The target is the small subunit of acetolactate synthase from a member of the Bacteroidota, and the chain shown may be only one domain of it. This is the regulatory partner of the enzyme that begins branched-chain amino acid synthesis.

Target sequence: MQKKTLYTITIFSENKVGVLNQIATIFTRRQLNIETLSVSPSAIKGIHKFTITTFADSEEVMKKLVNQIDKRVDILKAYYNTNDDLVHQEIALYKIETEKLLATTQVEDLVRKHNALILDINEHSTVIQKTGHYEDTQALFDELSESIGVLQFVRSGRIAITKSRVERLSDMLEKLEEKEEKIKNNHS

The binder is a nanobody, a single antibody domain that reaches its target mainly through three loops, CDR1, CDR2 and CDR3. Residues are numbered sequentially along each chain shown.

Starting binder sequence: EVQLQASGGGLVQAGGSLRLSCAASGRTSDIILMAWFRQAPGKEREFVTAILRKSGSTSYTDSVKGRFTISRDNAKNTVYLEMNSLKPEDTAVYYCATFPNAGILGLSSSASYAYWGQGTQVTVSS

Predicted structure:
Amino acid sequence: MQKKTLYTITIFSENKVGVLNQIATIFTRRQLNIETLSVSPSAIKGIHKFTITTFADSEEVMKKLVNQIDKRVDILKAYYNTNDDLVHQEIALYKIETEKLLATTQVEDLVRKHNALILDINEHSTVIQKTGHYEDTQALFDELSESIGVLQFVRSGRIAITKSRVERLSDMLEKLEEKEEKIKNNHS
Amino acid sequence: EVQLQASGGGLVQAGGSLRLSCAASGRTSDIILMAWFRQAPGKEREFVTAILRKSGSTSYTDSVKGRFTISRDNAKNTVYLEMNSLKPEDTAVYYCATFPNAGILGLSSSASYAYWGQGTQVTVSS
């Protein structure tokens, strides 16, 4: 098998019913598996940001994918990056038995070693949070699993911001204004 | 919101015993865990022991294991610290503490605790 590269696809869209389904259908038709997906409001009111990761054989696959997404009426902008072009994070939560927290200092030592936090302590369970790269959150999971035991583990999707150009938000606003002007001119 | 009152300190000879109390009042239904810390002159506060309110499960720092016993009386919202075989190095101001169910570096970190009692002085003479 060819070595695949992990790509992050960023999509800014209007917050409309069915947009996620349209995007997912494009991935399905191109036989690209979505590894992670997050959707949240952007800094622009009414505009949502999708952050999707997928493995692909080549950059050409990504160019075609992004071009197809970017042509949709509800999509303001779509682009892709590799990890080197991004500052990125995920959040992971780890549930352990509270008795293990009490029994030794191992849990607290791991929390400190990994720059994690204890978010919640109940009589039966304790929840730890770690933010970082996938490898960082996985490393804590592996150590907790090996020495303590993990009752539940969840991982968010990726959030990412490009290292390049501070002006990407400004570019988005300009494109939104241009889109609105085109709609007005076509109806007049 | 939660008030803690520590008491029971005093002067005792090495090898002696003391019993500290920490009474909680206010919004006590939210208390999951109670802890004791101590602070010797010129040193930072250090973790001594903790107890889970319901189960009674405990944690002790190594230097006090086998000598100190933490217990609780949930009907009175009070925890006790029985200190036996006291040594001069146990001399410190003892504080009880608890925290809301959030925001946490760990049981042994004083920064994890939001609510603190007044200290009670324990002095162990040689």
């Amino acid at each position: 098998m060819q070595k695949k590269t992990l790509y992050t696809i960023t999509i800014f869209s209007e917050n409309k019913v069915g947009v996620l389904n349209q995007i997912a259908t494009i991935f399905t038709r191109r036989q690209l598996n979505i590894e992670t997906l997050s959707v949240s409001p952007s800094a622009i009111k009414g505009i949502h940001k999708f952050t999707i990761t997928t493995f692909a054989d080549s950059e050409e696959v990504m160019k075609k994918l992004v071009n197809q997404i970017d042509k949709r009426v509800d999509i303001l902008k779509a682009y892709y990056n590799t990890n080197d072009d991004l500052v990125h994070q995920e959040i992971a939560l780890y549930k352990i038995e509270t008795e293990k927290l009490l029994a030794t200092t191992q849990v607290e030592d791991l929390v400190r070693k990994h720059n994690a936090l204890i978010l919640d302590i109940n009589e039966h369970s304790t929840v730890i949070q770690k933010t970082g790269h996938y490898e960082d959150t996985q490393a804590l999971f592996d150590e907790l699993s090996e020495s303590i035991g993990v009752l539940q583990f969840v991982r968010s999707g990726r959030i990412a911001i490009t290292k390049s150009r501070v002006e990407r938000l400004s570019d988005m606003l300009e494109k939104l204004e241009e889109k609105e002007e085109k709609i007005k001119n076509n109806h007049s | 919101e939660v008030q803690l009152q520590a008491s029971g300190g005093g002067l005792v000879q090495a090898g002696g015993s003391l019993r500290l109390s920490c009474a909680a009042s206010g919004r006590t239904s939210d208390i999951i865990l109670m802890a004791w810390f101590r602070q010797a002159p010129g040193k930072e506060r250090e973790f001594v022991t903790a107890i889970l309110r319901k189960s009674g499960s405990t944690s002790y720092t190594d230097s006090v294991k086998g000598r100190f016993t933490i217990s609780r009386d949930n009907a009175k919202n009070t925890v006790y610290l029985e200190m036996n075989s006291l040594k001069p190095e146990d001399t410190a101001v003892y504080y009880c503490a608890t925290f809301p169910n959030a925001g946490i570096l760990g049981l042994s970190s004083s920064a994890s605790y939001a609510y603190w009692g007044q200290g009670t002085q324990v002095t162990v003479s040689s």

The site combines a helical face with the edge of a strand. The target's helices contribute Thr98, Glu99, Leu101, Leu102, Glu108, Val111 and Arg112, and a strand runs from Leu117 to Ile121, with Ala116, Asn122 and Glu123 in loops. It is therefore a greasy surface, rich in leucine and isoleucine, with acidic residues around it. In the starting model, CDR2 of the binder sits over Leu102 and Glu123, while CDR3 lies along the strand and reaches Leu101, Leu102 and Glu108. Both the structures and the binding outcomes described here are computed from models of the complex, not measured. Each trial changes the best design so far, and a change is kept only if the prediction improves.

## Trial 1: L107F

Leu107 of the binder sits late in CDR3. Its side chain rests against the target's Leu101 and Leu102, and its backbone hydrogen-bonds to Glu108. The change to phenylalanine keeps the position nonpolar but makes it larger and aromatic.

The L107F variant's predicted binding underperforms that of the best design so far, so leucine stays. The model no longer places residue 107 with confidence, so its new contacts can't be read. The likely reason is size: the ring may be too bulky for a spot that leucine fills well.

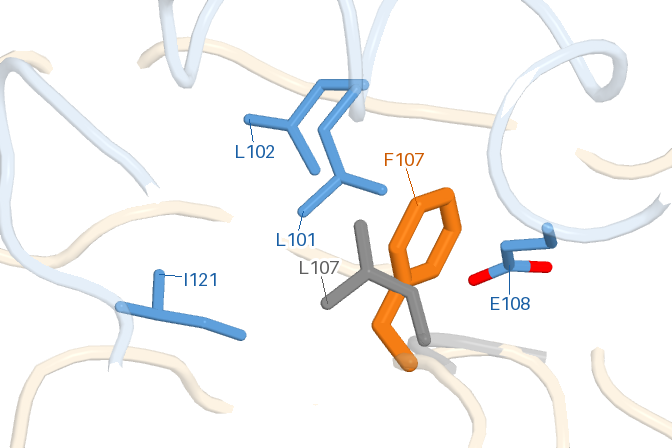
Close-up of L107F near target residues Leu101, Leu102, Glu108 and Ile121, with the old side chain in gray, the new one in orange and the target's residues in blue. Dashes in these pictures mark polar contacts in a single prediction; a bond that most other predictions lack is treated as absent in the text.

## Trial 2: S57L

Ser57 lies in CDR2, at the helical side of the site. Its small, polar side chain only grazes the target's Leu102. Leucine offers a longer, nonpolar side chain at the same point.

The predicted effect of S57L is favorable for binding, and the change is carried forward. Leu57 now lies against both Glu99 and Leu102. Elsewhere, the binder's Asn101 loses its hydrogen bonds to Asp120 and to the backbone of Ile121, so the gain comes despite a loss in CDR3. The extra nonpolar surface beside Leu102 probably accounts for it.

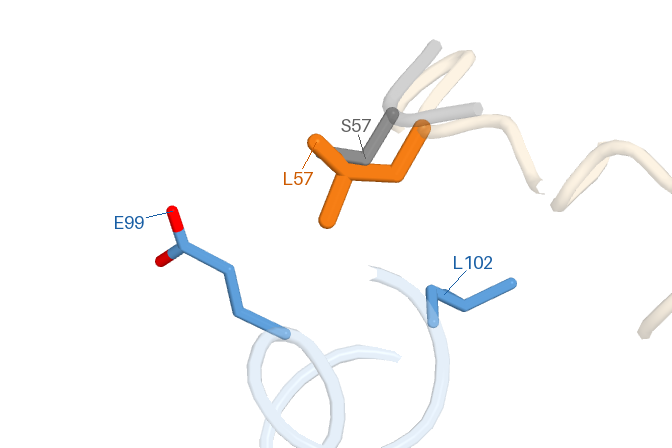
Close-up of S57L with target residues Glu99 and Leu102.

## Trial 3: F99R

Phe99 is near the start of CDR3, where it makes only light contact with the target's Ile121. Arginine replaces the aromatic ring with a long, positively charged chain.

For the F99R variant, predicted affinity falls far below that of the best design so far, and phenylalanine is retained. Arg99 has no reliably modelled position. A plausible reason is that a charged group is poorly suited to a place beside a nonpolar isoleucine.

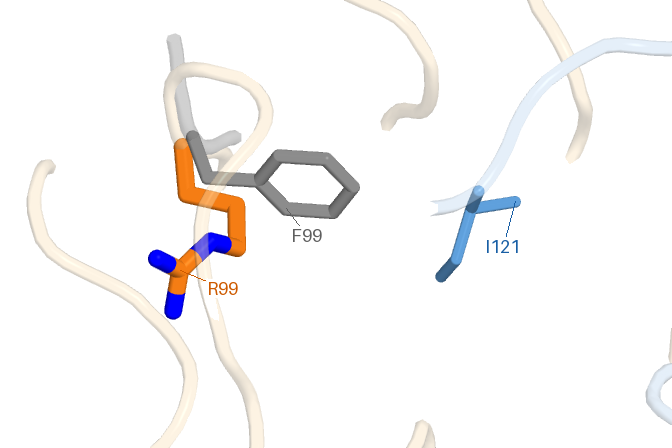
Close-up of F99R with target residue Ile121.

## Trial 4: L52G

Leu52, in CDR2, rests on the target's Leu102 and Glu123. Glycine removes the side chain altogether.

After L52G, the binder likely binds much more loosely, so the change is dropped. The model gives no dependable placement for Gly52. The simplest inference is that the site loses the nonpolar bulk that covered Leu102.

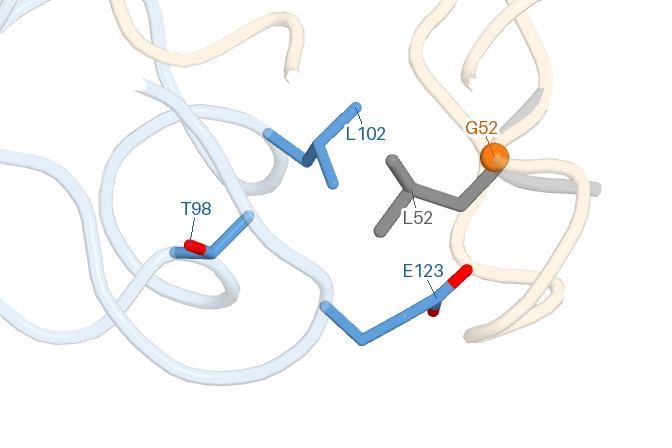
Close-up of L52G, laid onto the earlier design's pose, with target residues Thr98, Leu102 and Glu123.

## Trial 5: G103P

Gly103 sits in the middle of CDR3, alongside the target's strand. Having no side chain, it contributes a backbone-to-backbone hydrogen bond with Leu119. Proline adds a compact nonpolar ring, but its backbone nitrogen has no hydrogen to donate.

It is the G103P variant whose binding is assessed here, and that binding is predicted to be stronger than that of the best design so far. Proline is carried forward. The backbone hydrogen bond with Leu119 gives way to contact between Pro103 and the same leucine. The nonpolar surface gained there may outweigh the lost bond.

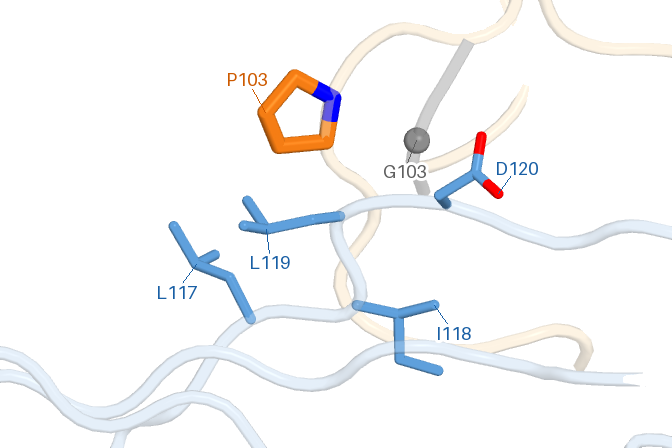
Close-up of G103P with target residues Leu117, Ile118, Leu119 and Asp120.

## Trial 6: L107N

This trial returns to Leu107, which still touches the target's Leu101 and Leu102 and still hydrogen-bonds through its backbone to Glu108. Asparagine is close to leucine in size but polar.

L107N leaves a much weaker binder by prediction, and leucine remains. Once again residue 107 can't be placed with confidence. Because size hardly changes here, polarity is the likelier problem: an amide is a poor match for two leucines.

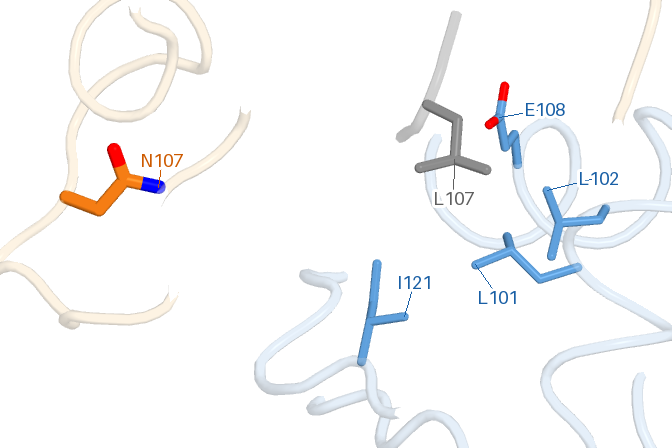
Close-up of L107N, laid onto the earlier design's pose, with target residues Leu101, Leu102, Glu108 and Ile121.

## Trial 7: L52P

Leu52 is changed again, this time to proline. In the current model its side chain lies against the target's Leu102. Proline is nonpolar too, but smaller and more rigid.

The L52P variant is predicted to bind far less well than the best design so far, so the change is not kept. The position of Pro52 is too uncertain to interpret. Together with the glycine result, this suggests that the spot needs leucine's reach, not just any nonpolar residue.

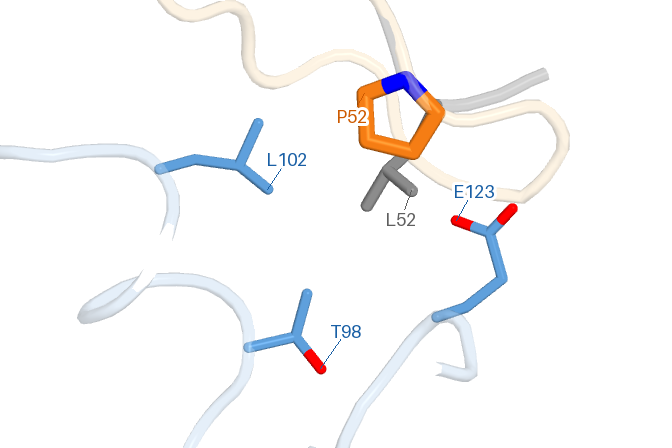
Close-up of L52P, laid onto the earlier design's pose, with target residues Thr98, Leu102 and Glu123.

## Trial 8: P103N

Pro103, introduced in CDR3 by an earlier change, touches the target's Leu119. Asparagine puts a polar side chain in its place.

The predicted effect of P103N is unfavorable for binding, and proline stays. Asn103 moves to Leu117. Other contacts appear as well: the binder's Ile32 reaches Ile121, and Asn101 both touches and hydrogen-bonds to Asp120. The contact list therefore doesn't show an obvious loss. One possible reason is that a polar amide suits this leucine-lined strand less well than proline does.

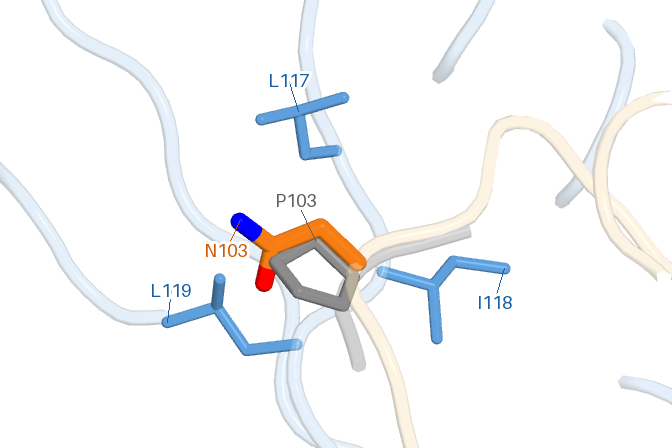
Close-up of P103N with target residues Leu117, Ile118 and Leu119.

## Trial 9: F99I

Phe99 now rests on the target's Ile121. Isoleucine keeps the position nonpolar but gives up the aromatic ring.

For the F99I variant, predicted affinity stays level with that of the best design so far, which remains unchanged. Ile99 makes only slight contact with Ile121, while the binder's Ile32, in CDR1, picks up a contact with Asn122. The ring itself seems not to be essential here.

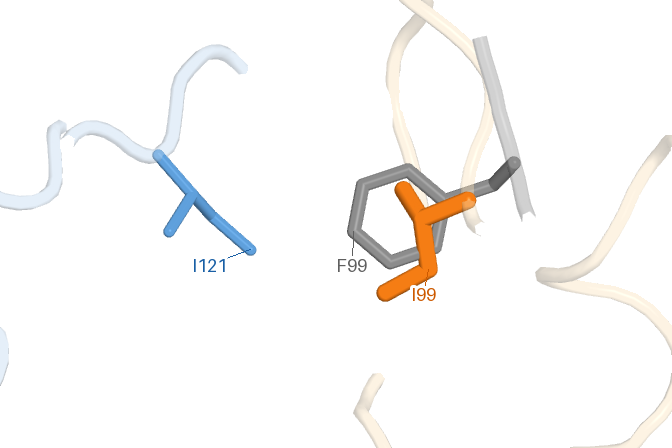
Close-up of F99I with target residue Ile121.

## Trial 10: L57W

Leu57, the CDR2 residue gained earlier, lies against the target's Glu99. Tryptophan is also largely nonpolar, but much bigger.

After L57W, the binder likely binds far more loosely, and leucine is kept. Trp57 has no trustworthy placement in the model. Since leucine improves on serine here but tryptophan does not improve on leucine, the space probably suits a side chain of middling size.

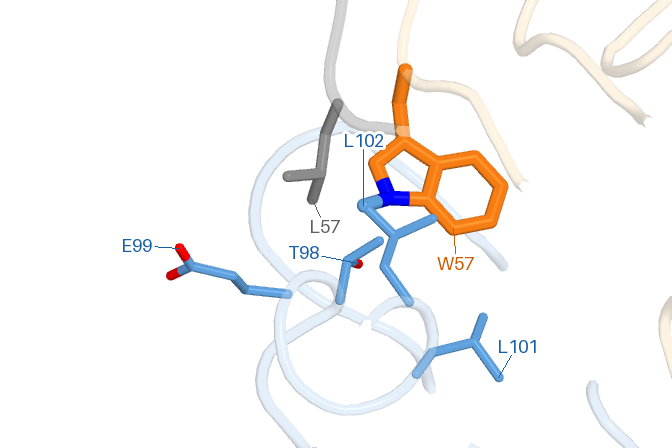
Close-up of L57W with target residues Thr98, Glu99, Leu101 and Leu102.

## Trial 11: T58L

Thr58 is the next residue along CDR2 and has only a marginal contact with the target's Leu102. Leucine makes it more nonpolar.

The T58L variant's binding is predicted to be weaker than that of the best design so far, so threonine remains. Leu58 has the same marginal contact with Leu102, and the contacts offer no explanation for the result.

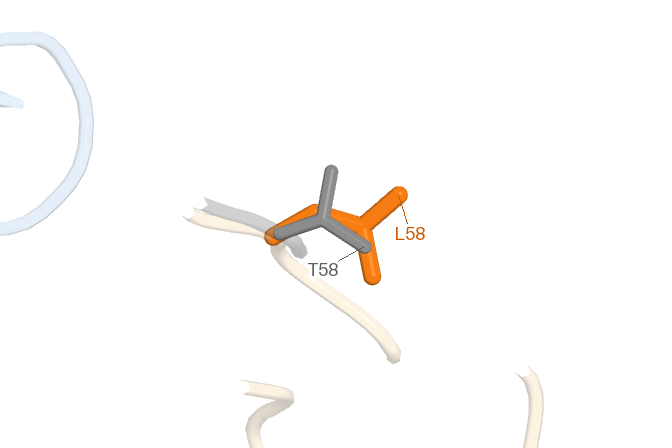
Close-up of T58L, where no target residue is close enough to be drawn.

## Trial 12: S59E

Ser59, at the end of this CDR2 stretch, touches the target's Leu102, and its side chain hydrogen-bonds to that residue's backbone. Glutamate is longer and negatively charged.

S59E leaves what is predicted to be a much weaker binder, and serine stays. The model can't settle where Glu59 goes. A larger, charged group probably doesn't fit where a small hydroxyl did.

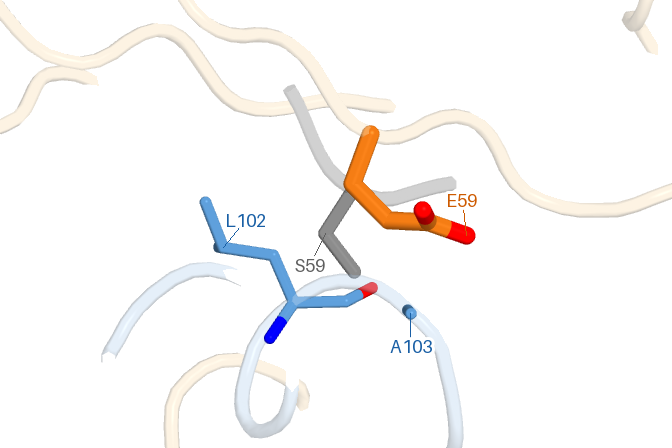
Close-up of S59E with target residues Leu102 and Ala103.

## Trial 13: F99L

Phe99, still resting on the target's Ile121, is changed to leucine, another nonpolar residue without a ring.

The F99L variant's predicted binding parallels that of the best design so far, and phenylalanine is retained. Leu99 has only a faint contact with Ile121. As with isoleucine, staying nonpolar appears to be enough.

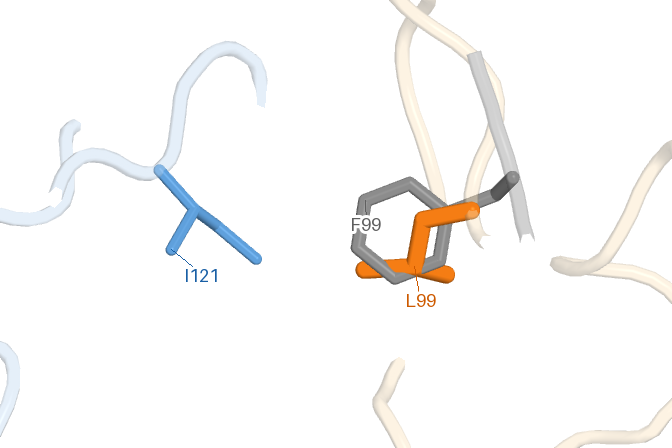
Close-up of F99L with target residue Ile121.

## Trial 14: I104G

Ile104 of CDR3 meets the target's Ile118 in two ways: its side chain lies against it, and the two backbones share a hydrogen bond. Glycine removes only the side chain.

The predicted effect of I104G is neutral for binding, so the best design so far keeps its isoleucine. The backbone hydrogen bond survives. Pro103 shifts from Leu119 to Ile118 and Ile121, and Ile32 also reaches Ile121. These new nonpolar contacts may make up for the missing side chain.

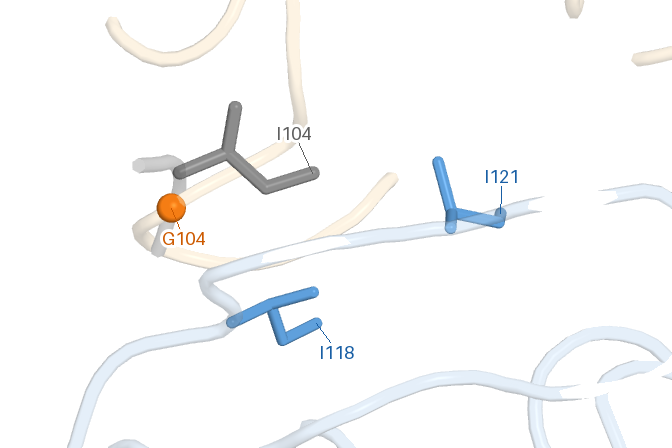
Close-up of I104G with target residues Ile118 and Ile121.

## Trial 15: A102Y

Ala102 sits in CDR3 beside the target's strand, where its small methyl group only just meets Ile118. Tyrosine brings a large aromatic ring that ends in a hydroxyl.

For the A102Y variant, predicted affinity rises above that of the best design so far, and tyrosine is carried forward. Tyr102 spans Ile118, Leu119, Asp120 and Ile121, and its side chain hydrogen-bonds to the backbone of Ile121. Phe99 loses its contact with Ile121 and Pro103 its contact with Leu119, while Ile32 gains Asn122. The tyrosine probably helps by pairing broad nonpolar contact with a polar group that can hydrogen-bond.

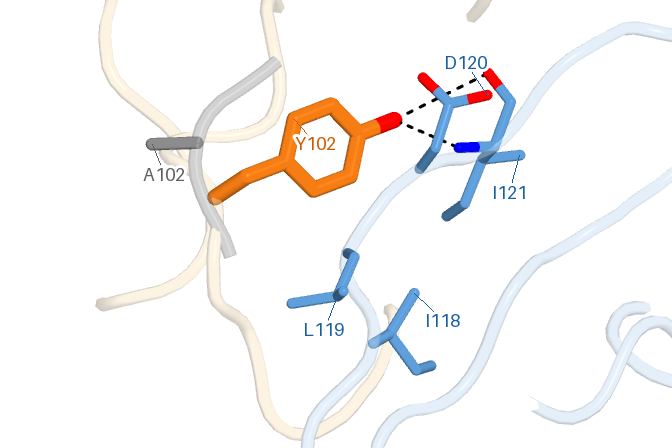
Close-up of A102Y with target residues Ile118, Leu119, Asp120 and Ile121.

## The final design

The overall best is the design from this last trial, which combines S57L, G103P and A102Y. It is predicted to bind far better than the start, though its modelled interface is only moderately confident.

Final binder sequence: EVQLQASGGGLVQAGGSLRLSCAASGRTSDIILMAWFRQAPGKEREFVTAILRKSGLTSYTDSVKGRFTISRDNAKNTVYLEMNSLKPEDTAVYYCATFPNYPILGLSSSASYAYWGQGTQVTVSS

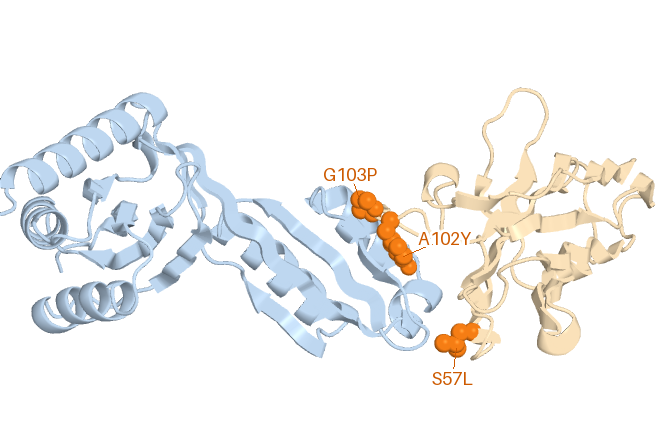
The whole final complex, with the target in pale blue, the binder in pale orange and the side chains that differ from the start as orange spheres.

## What this target wants from a binder

The predictions favor a binder that covers the leucines of the helical face and lies along the neighboring strand. On the helical side, positions 52 and 107 carry much of the interface, and both favor leucine: glycine and proline fail at 52, as do phenylalanine and asparagine at 107. Position 57 favors a medium-sized nonpolar residue, with leucine ahead of both serine and tryptophan. Position 59 favors a small hydroxyl that can reach the backbone of Leu102, and a bulky acid is best avoided there. Leucine is also unfavorable at 58, for reasons the contacts don't reveal.

Along the strand, position 102 favors tyrosine over alanine, and 103 favors proline over glycine or asparagine. Position 99 tolerates phenylalanine, isoleucine or leucine, but not arginine. At 104 the side chain looks dispensable, at least in the background where it was tried, as the backbone bond to Ile118 persists without it.

Lys54 and Ser55 hydrogen-bond to Glu123, and Ser108 to Glu108. The final model keeps these links, but no trial changes those residues, so their importance remains untested.